Mutations in a minibinder designed against a Burkholderiales phage tail assembly protein

The target is a phage tail assembly protein from Burkholderiales, possibly a single domain of it, and the binder has 76 residues. All structures and binding effects described here are computed predictions, not measurements.

Target sequence: MAIKKGNAPKTIPAKLTIKGQGETNALNLTYRNLKSTEFKDFVESLQGKKDPFYPSVAVHIVAEWDTDYSLSIEGMQELEDERPGTLRAIIEGFHKSRQFALEKN

Starting design: VDIDIDLDSPAAQRFWRRIDREMEPFFREIRRVEEEGDEDGDPEDRRRRIRRLTDRFFDFVFFDLWRVLQEIRRRQ

Computed backbone of the complex, before any changes:
């Protein structure tokens, strides 16, 4: 598809395969394909708020997922408490899903 | 899209340690504002400091993170 003004996808369906701590887990989710300025504005808006940073980012960038943790600060904290590193995996996947691949095809 | 994430890879661990280090000034400024009530500072100066910290984190995310993730992909 040719690059045109305004034709970037609004969401990115993804399947994360997360390897760590002797496990390999699948997490299916849909990322919000935020504009670069929208994501920067969101991160700036967290200044002065008491909410934890990584859970807040995860709630903001994930539109839906196939797990039974809630899409909320509390659900993200519960997920990370049970499987440390999972929020980082979600955020890493967000950035990977948005990169142009130089060696694609 | 299928995305593979290896939390045990040494490159990923170096990357996340780097992120934690880059975010420490941002978290420190947030804690300072909460502790002090922010009555002594110039509000515009604080906004400028936060913008600079956010810009540095954002540059790291777009330039350094991308390089690290590409290196991890090549090694696999």
């Amino acid at each position: 598809m040719a690059i045109k003004k305004g034709n970037a996808p609004k969401t990115i369906p993804a399947k994360l395969t997360i390897k760590g701590q002797g496990e390999t887990n699948a997490l299916n989710l849909t990322y919000r394909n935020l504009k670069s300025t929208e994501f920067k504005d969101f991160v700036e808006s967290l200044q002065g708020k008491k909410d934890p940073f990584y859970p807040s980012v995860a709630v903001h960038i994930v539109a839906e997922w196939d797990t039974d943790y809630s899409l909320s600060i509390e659900g993200m904290q519960e997920l990370e408490d049970e499987r440390p590193g999972t929020l980082r995996a979600i955020i890493e996947g967000f950035h990977k899903s948005r990169q142009f691949a130089l060696e694609k095809n | 899209v299928d995305i593979d994430i290896d939390l045990d890879s040494p490159a990923a661990q170096r990357f996340w340690r780097r992120i934690d280090r880059e975010m420490e000034p941002f978290f420190r400024e947030i804690r300072r504002v909460e502790e002090e009530g922010d009555e002594d500072g110039d509000p515009e100066d604080r906004r400028r400091r936060i913008r600079r910290l956010t810009d540095r984190f954002f540059d790291f995310v777009f330039f350094d993170l991308w390089r690290v993730l590409q290196e991890i992909r090549r090694r696999q």

The starting design pairs its N-terminal strand with a target strand, forming backbone hydrogen bonds from Pro13 to Lys19 of the target. Two binder helices follow. The first presents Trp16, Asp20, Met23 and Phe27 to the target surface around Phe53, Tyr54 and Arg88, and the second lies along target Phe39, Lys40, Glu44 and His95. Mutations always refer to the binder. Each design is made from, and compared with, the best one so far, called the working design.

1. I5K replaces a strand isoleucine that packs against target Leu16, Ala89 and Glu92 while its backbone pairs with Thr17 and Lys19. Predicted binding is reduced, and the starting design stays. The variant cannot be placed reliably on the target. A long, charged side chain probably fits poorly between the target's strand and helix.

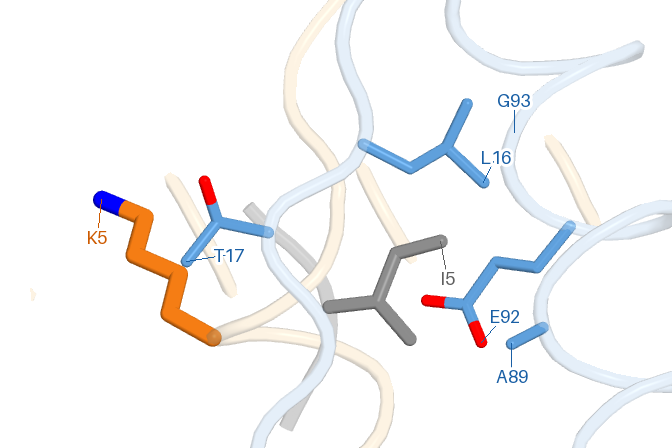
I5K, with the two designs superimposed, near target Leu16, Ala89 and Glu92; the old side chain is gray, the new one orange and target residues blue. The close-ups each come from a single predicted structure, whose polar contacts are dashed; the text goes by what most predictions agree on, which may be fewer bonds.

2. I19V+F58V+V61T alters Ile19, which grazes target Tyr54, Phe58, which rests on target Phe39 and Lys40, and Val61, which meets target His95. Predicted binding is essentially unchanged, and the mutations are not kept. The binding mode is uncertain, so this is weak evidence that the substitutions are harmless.

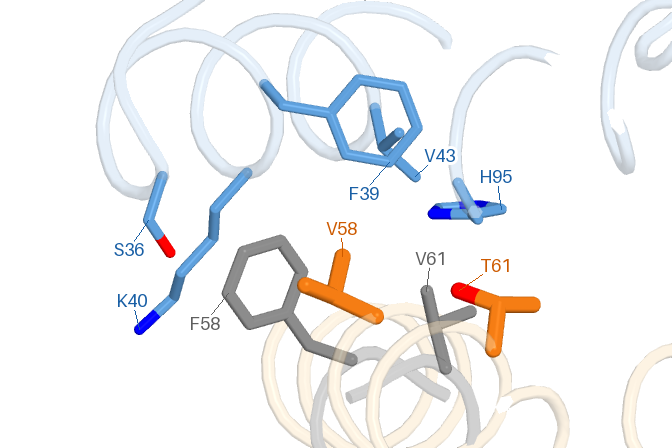
F58V and V61T with target Phe39, Lys40, Val43 and His95.

3. W16F+W66S removes two tryptophans. Trp16 lies against target Arg88, Ile91 and Glu92, hydrogen bonding to the last, and Trp66 touches target Gln99. The predicted effect is negative, and the pair is dropped. No dependable pose emerges. Lost aromatic surface or the missing indole hydrogen bond could be responsible, but the two sites cannot be separated.

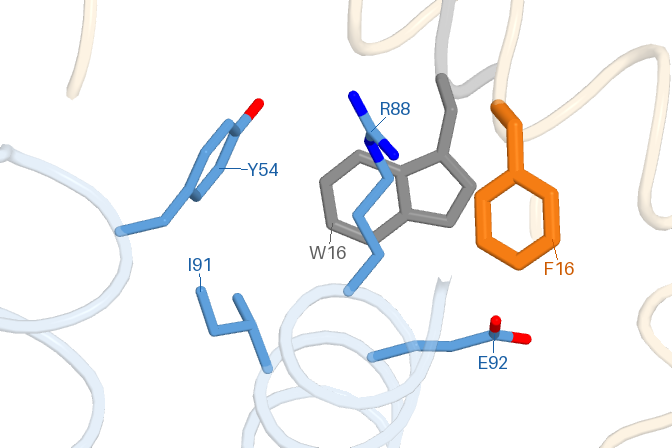
W16F with target Tyr54, Arg88, Ile91 and Glu92.

4. I5H+L69E changes Ile5, beside target Leu16, Ala89 and Glu92, and Leu69, which contacts target Glu92 and Lys96. The modelled interface deteriorates, with no clear placement of the binder, and neither mutation is retained. Histidine may be too bulky at position 5, or Glu69 may be repelled by target Glu92.

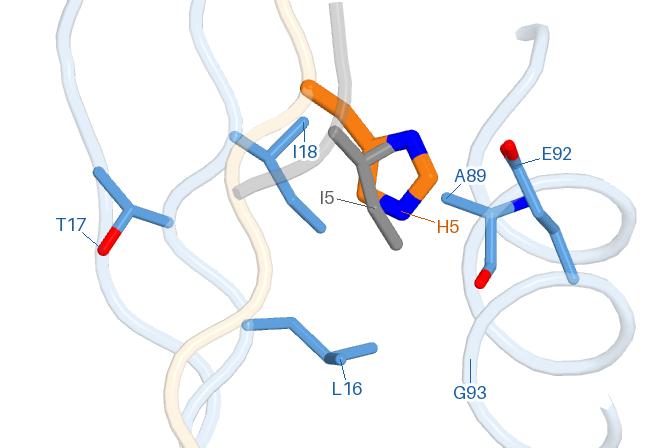
I5H with target Leu16, Ala89, Glu92 and Gly93.

5. I3D substitutes a strand residue that pairs with target Lys15 and Thr17 and packs against Gly93, Lys96 and Ser97. The mutation is predicted to destabilize the complex and is discarded. Although the new pose is unresolved, aspartate is a poor strand former and is costly to bury, either of which could explain the loss.

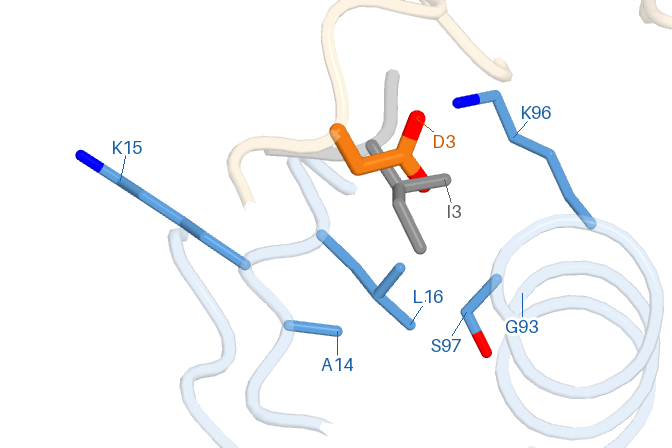
I3D with target Leu16, Gly93, Lys96 and Ser97.

6. I5T+F27L combines a change at Ile5, next to target Leu16, Ala89 and Glu92, with one at Phe27, which leans on target Phe53. Predicted binding is reduced, so the working design stands. There is no trustworthy structure to inspect, and this design alone cannot assign the loss to either mutation.

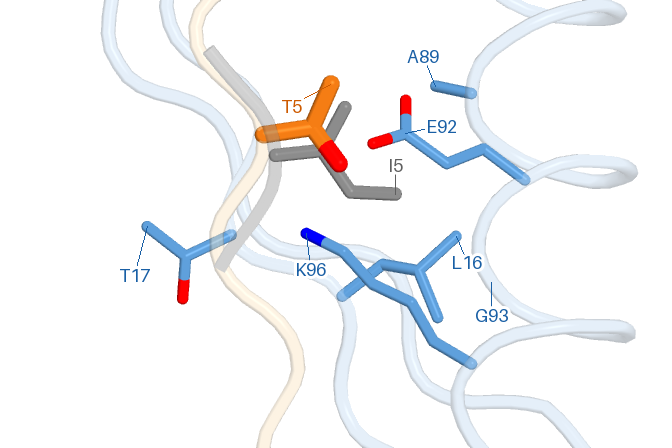
I5T with target Leu16, Thr17, Ala89 and Glu92.

7. F27Q replaces the ring that contacts target Phe53. The predicted effect is neutral, and the mutation is not adopted. Gln27 only brushes Phe53 and binder Trp16 loses target Ile91, while binder Thr54 and Phe62 gain target Val43 and Phe39, respectively. These gains may offset the losses.

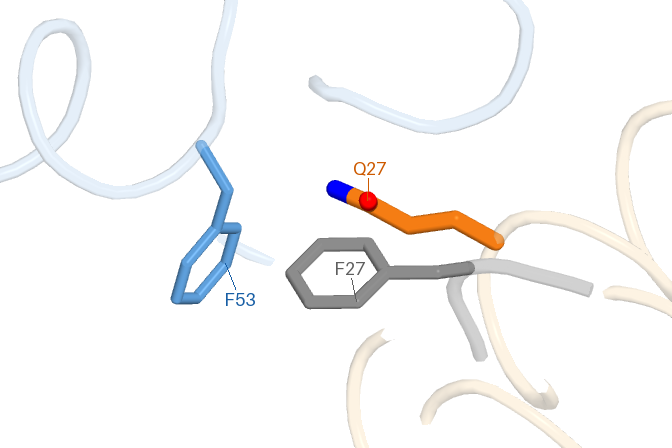
F27Q with target Phe53.

8. D6N+D20E+Q70W involves Asp6, which skims target Lys19, Gln70, which has no stable partner, and Asp20, which hydrogen bonds to target Tyr54 and forms a salt bridge with Arg88. Predicted binding is about the same, and the set is left behind. Glu20 preserves both polar interactions, suggesting that either acid can serve here. Asn6 and Trp70 make only glancing contacts, with target Lys19 and Leu102.

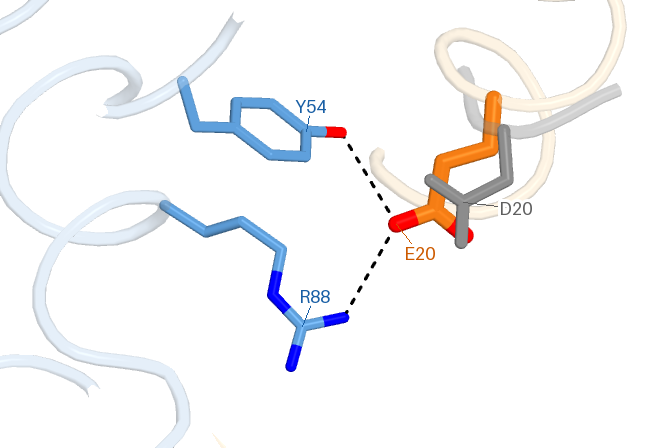
D20E with target Tyr54 and Arg88.

9. E29R reverses the charge of a first-helix residue that has no persistent contact with the target. The predicted effect is strongly positive, and this becomes the working design. Arg29 also stays clear of the target, although binder Leu7 gains target Ala89 and binder Ile50 gains target Glu44. These contacts do not readily explain so large a gain. The mutation may act indirectly, through overall charge or the arrangement of the binder's helices.

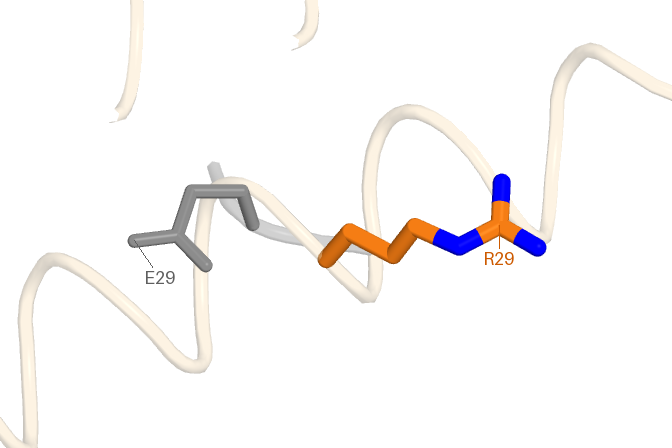
E29R, with the two designs superimposed and no target residue close enough to be drawn.

10. F58Y adds a hydroxyl to a ring that, in the working design, packs against target Phe39, Lys40 and Val43. The modelled interface deteriorates sharply, and Phe58 is retained. Tyr58 loses Val43, binder Thr54 loses its contact with target Lys40 and its hydrogen bond to Glu44, and binder Leu7 leaves target Ala89. Binder Arg73 does reach target Glu103. The site probably lacks room for the hydroxyl, consistent with the smaller valine causing no net penalty as part of design 2.

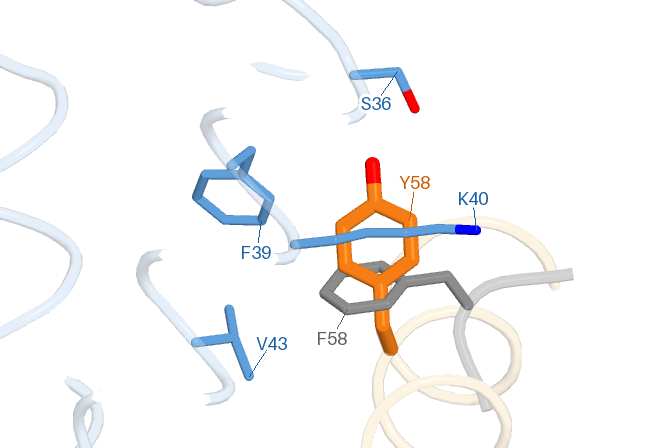
F58Y with target Ser36, Phe39, Lys40 and Val43.

11. I5T+R51A+R73Q changes Ile5, against target Ala89 and Glu92, Arg51, which forms salt bridges with target Asp41 and Glu44, and Arg73, which lightly touches target Leu102. Predicted binding is greatly reduced, and all three are set aside. The binder's position is poorly defined. Removal of the Arg51 salt bridges is a plausible cause, though it is not tested alone.

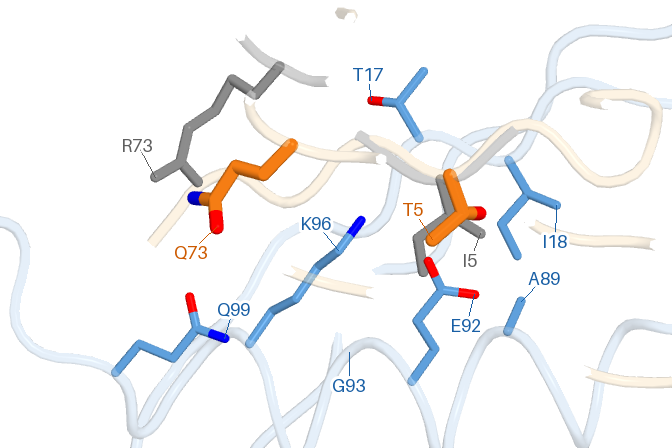
I5T and R73Q with target Ala89, Glu92, Lys96 and Gln99.

12. I3V trims a methyl group from the side chain contacting target Leu16, Gly93, Lys96 and Ser97. Predicted binding hardly changes, and the working design keeps Ile3. Val3 preserves the strand pairing and the Leu16 and Lys96 contacts. Binder Val1 shifts from target Ala14 to Ser97, while binder Leu7 and Trp66 lose target Ala89 and Gln99. Unlike aspartate, valine is nonpolar and β-branched, which probably makes it an adequate substitute.

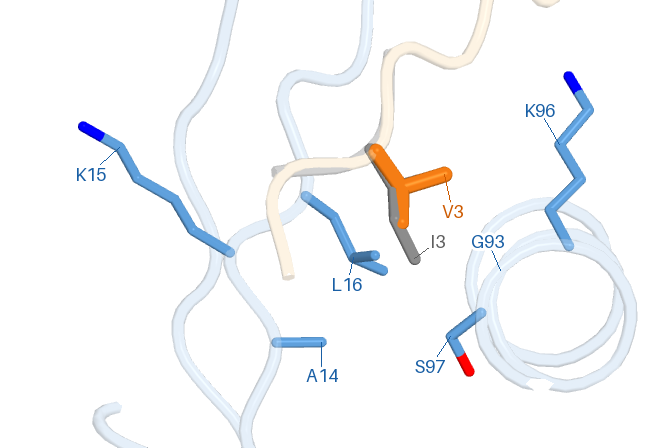
I3V with target Ala14, Leu16, Gly93, Lys96 and Ser97.

13. I5T+R28S pairs a mutation at Ile5, which packs on target Ala89 and Glu92, with one at Arg28, which makes no lasting target contact. The modelled interface improves, and both mutations enter the working design. Thr5 maintains the strand pairing and the Glu92 contact, and adds a hydrogen bond to the backbone of target Thr17. Ser28 remains off the interface, and binder Leu7 and Trp66 lose target Ala89 and Gln99. Threonine's compact, branched shape may suit this site, but the gain cannot be credited to it alone. The losses in designs 6 and 11 may then stem from the accompanying mutations.

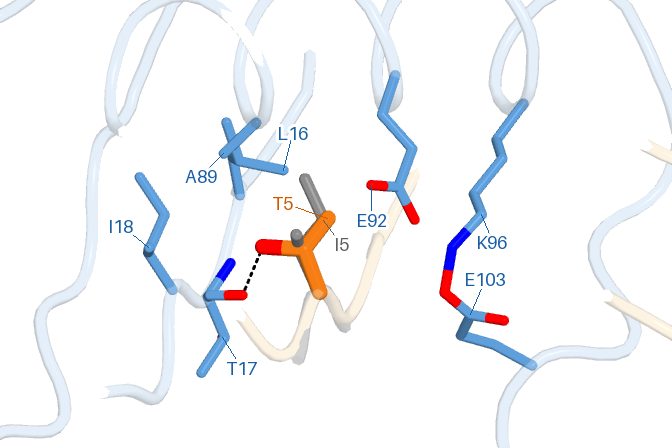
I5T with target Leu16, Thr17, Ala89 and Glu92.

14. F27L replaces a ring that now spans target Leu46, Gln47 and Phe53. It is predicted to destabilize the complex severely and is not carried forward. Leu27 keeps only Gln47, and a new contact between binder Leu65 and target His95 does not compensate. Leucine appears unable to span the patch. Glutamine was tolerated in design 7, but Phe27 then packed only on Phe53, so the ring's importance may depend on the surrounding design.

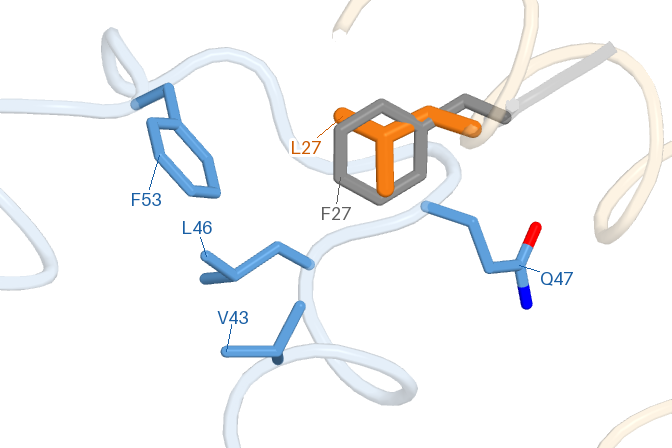
F27L with target Val43, Leu46, Gln47 and Phe53.

15. D20N+F26R+R51W alters Asp20, the partner of target Tyr54 and Arg88, Phe26, which lies on target Val43, and Arg51, which packs on target Lys40 and pairs with Asp41 and Glu44. The predicted effect is strongly negative, and the set is rejected. No convincing pose is found. Salt bridges are removed at two sites and a charge replaces a nonpolar contact, and any of these could contribute.

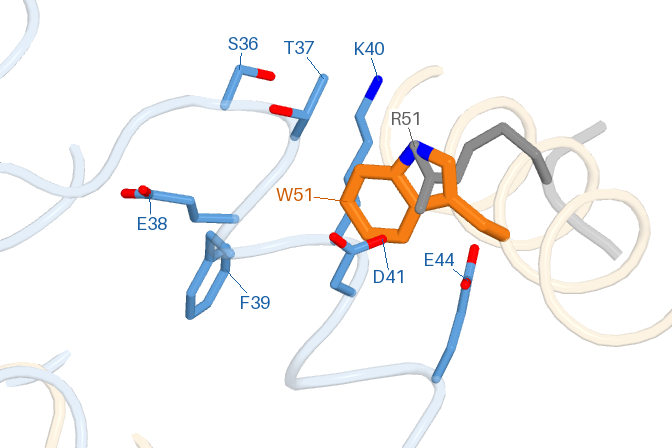
R51W, with the two designs superimposed, near target Lys40, Asp41 and Glu44.

16. F26Y+D55E+R74K makes conservative changes at Phe26, on target Val43, Asp55, in a salt bridge with target Lys40, and Arg74, against target Asn105. Predicted binding is reduced, leaving the working design as it was. Tyr26 only grazes target Val43 and Glu44, Glu55 loses the salt bridge, and Lys74 has no regular partner. Binder Leu65 and Leu69 gain target His95 and Lys96. All three mutated sites loosen, suggesting that similar chemistry does not guarantee a similar fit.

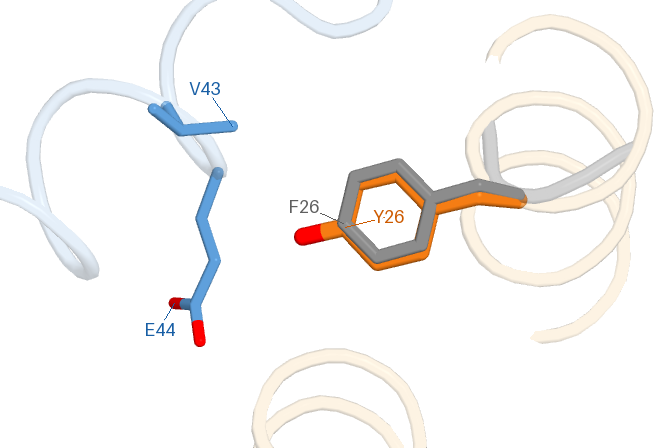
F26Y with target Val43 and Glu44.

17. I3V+I19V+L65F changes Ile3, against target Leu16, Gly93, Lys96 and Ser97, Ile19, which just reaches target Tyr54, and Leu65, which lacks a consistent target contact. The combination is predicted to stabilize the complex and becomes the working design. Val3 keeps all its partners except Gly93, Val19 settles against target Tyr54, and Phe65 packs on target His95. Binder Leu69 also gains target Lys96. Since I3V alone was neutral, the contacts at positions 19 and 65 are the likelier sources, though neither is isolated.

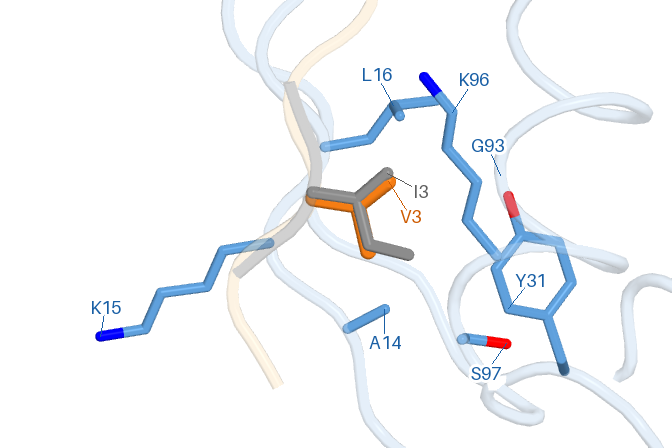
I3V with target Leu16, Gly93, Lys96 and Ser97.

18. M23F exchanges the methionine lying against target Phe53 and Tyr54 for an aromatic residue. Predicted binding falls steeply, and Met23 stays. The model gives no reliable arrangement of the complex. A flexible methionine can probably adapt to the two target rings where a rigid phenyl group cannot.

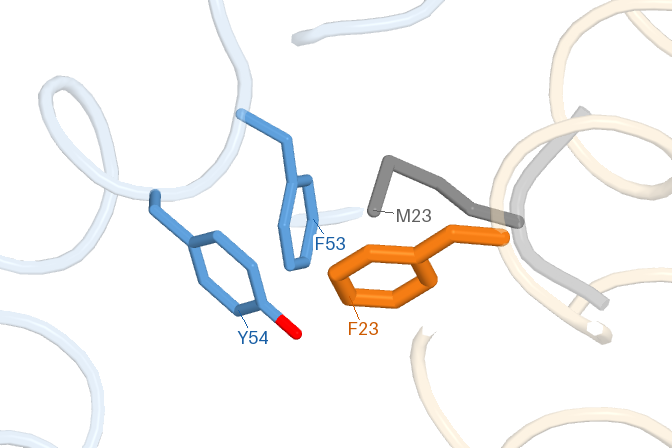
M23F with target Phe53 and Tyr54.

19. I30T replaces a first-helix residue that packs against target Glu44 and Gln47. The modelled interface deteriorates markedly, and the mutation is not kept. With the pose in doubt, the cause can only be inferred: threonine offers less nonpolar surface and is less favorable in a helix.

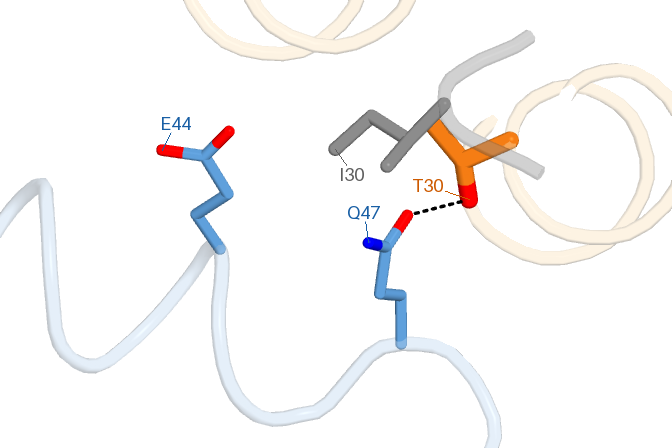
I30T with target Glu44 and Gln47.

The best design overall is design 17, which carries I3V+I5T+I19V+R28S+E29R+L65F. Its interface is modelled with confidence, and its predicted binding is greatly improved over the start.

Final design: VDVDTDLDSPAAQRFWRRVDREMEPFFSRIRRVEEEGDEDGDPEDRRRRIRRLTDRFFDFVFFDFWRVLQEIRRRQ

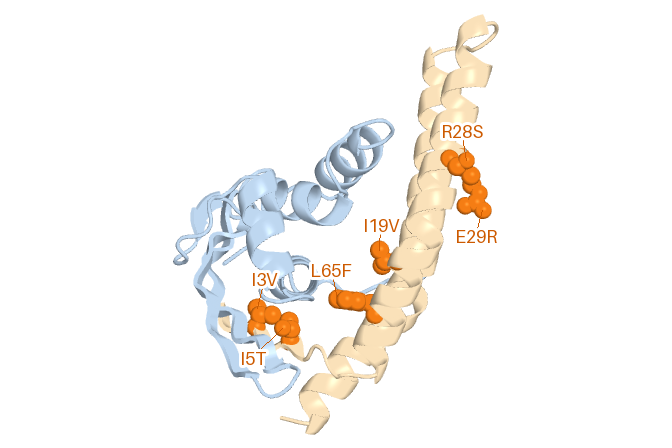
The whole final complex, with the target pale blue, the binder pale orange and side chains that differ from the start shown as orange spheres.

Against this target, the predictions favor a binder strand paired with target Pro13 to Lys19 and carrying compact β-branched side chains: valine or isoleucine at position 3 and threonine or isoleucine at position 5. Aspartate at 3 and lysine at 5 are disfavored.

On the binder helices, they favor nonpolar packing, with Trp16 against target Arg88, Ile91 and Glu92, flexible Met23 on Phe53 and Tyr54, Phe27 across Leu46, Gln47 and Phe53, Ile30 on Glu44 and Gln47, and Phe58 on Phe39, Lys40 and Val43. M23F, F27L, I30T and F58Y each carry a large predicted penalty. The support for Trp16, for Val19 on target Tyr54 and for Phe65 on target His95 comes only from combined mutations.

The same caution applies to the favored charge pairs: an acid at binder position 20 for target Arg88 and Tyr54, Arg51 for target Asp41 and Glu44, and Asp55 for target Lys40. Away from the interface, the predictions strongly prefer arginine to glutamate at binder position 29, so positions that do not touch the target also deserve attention.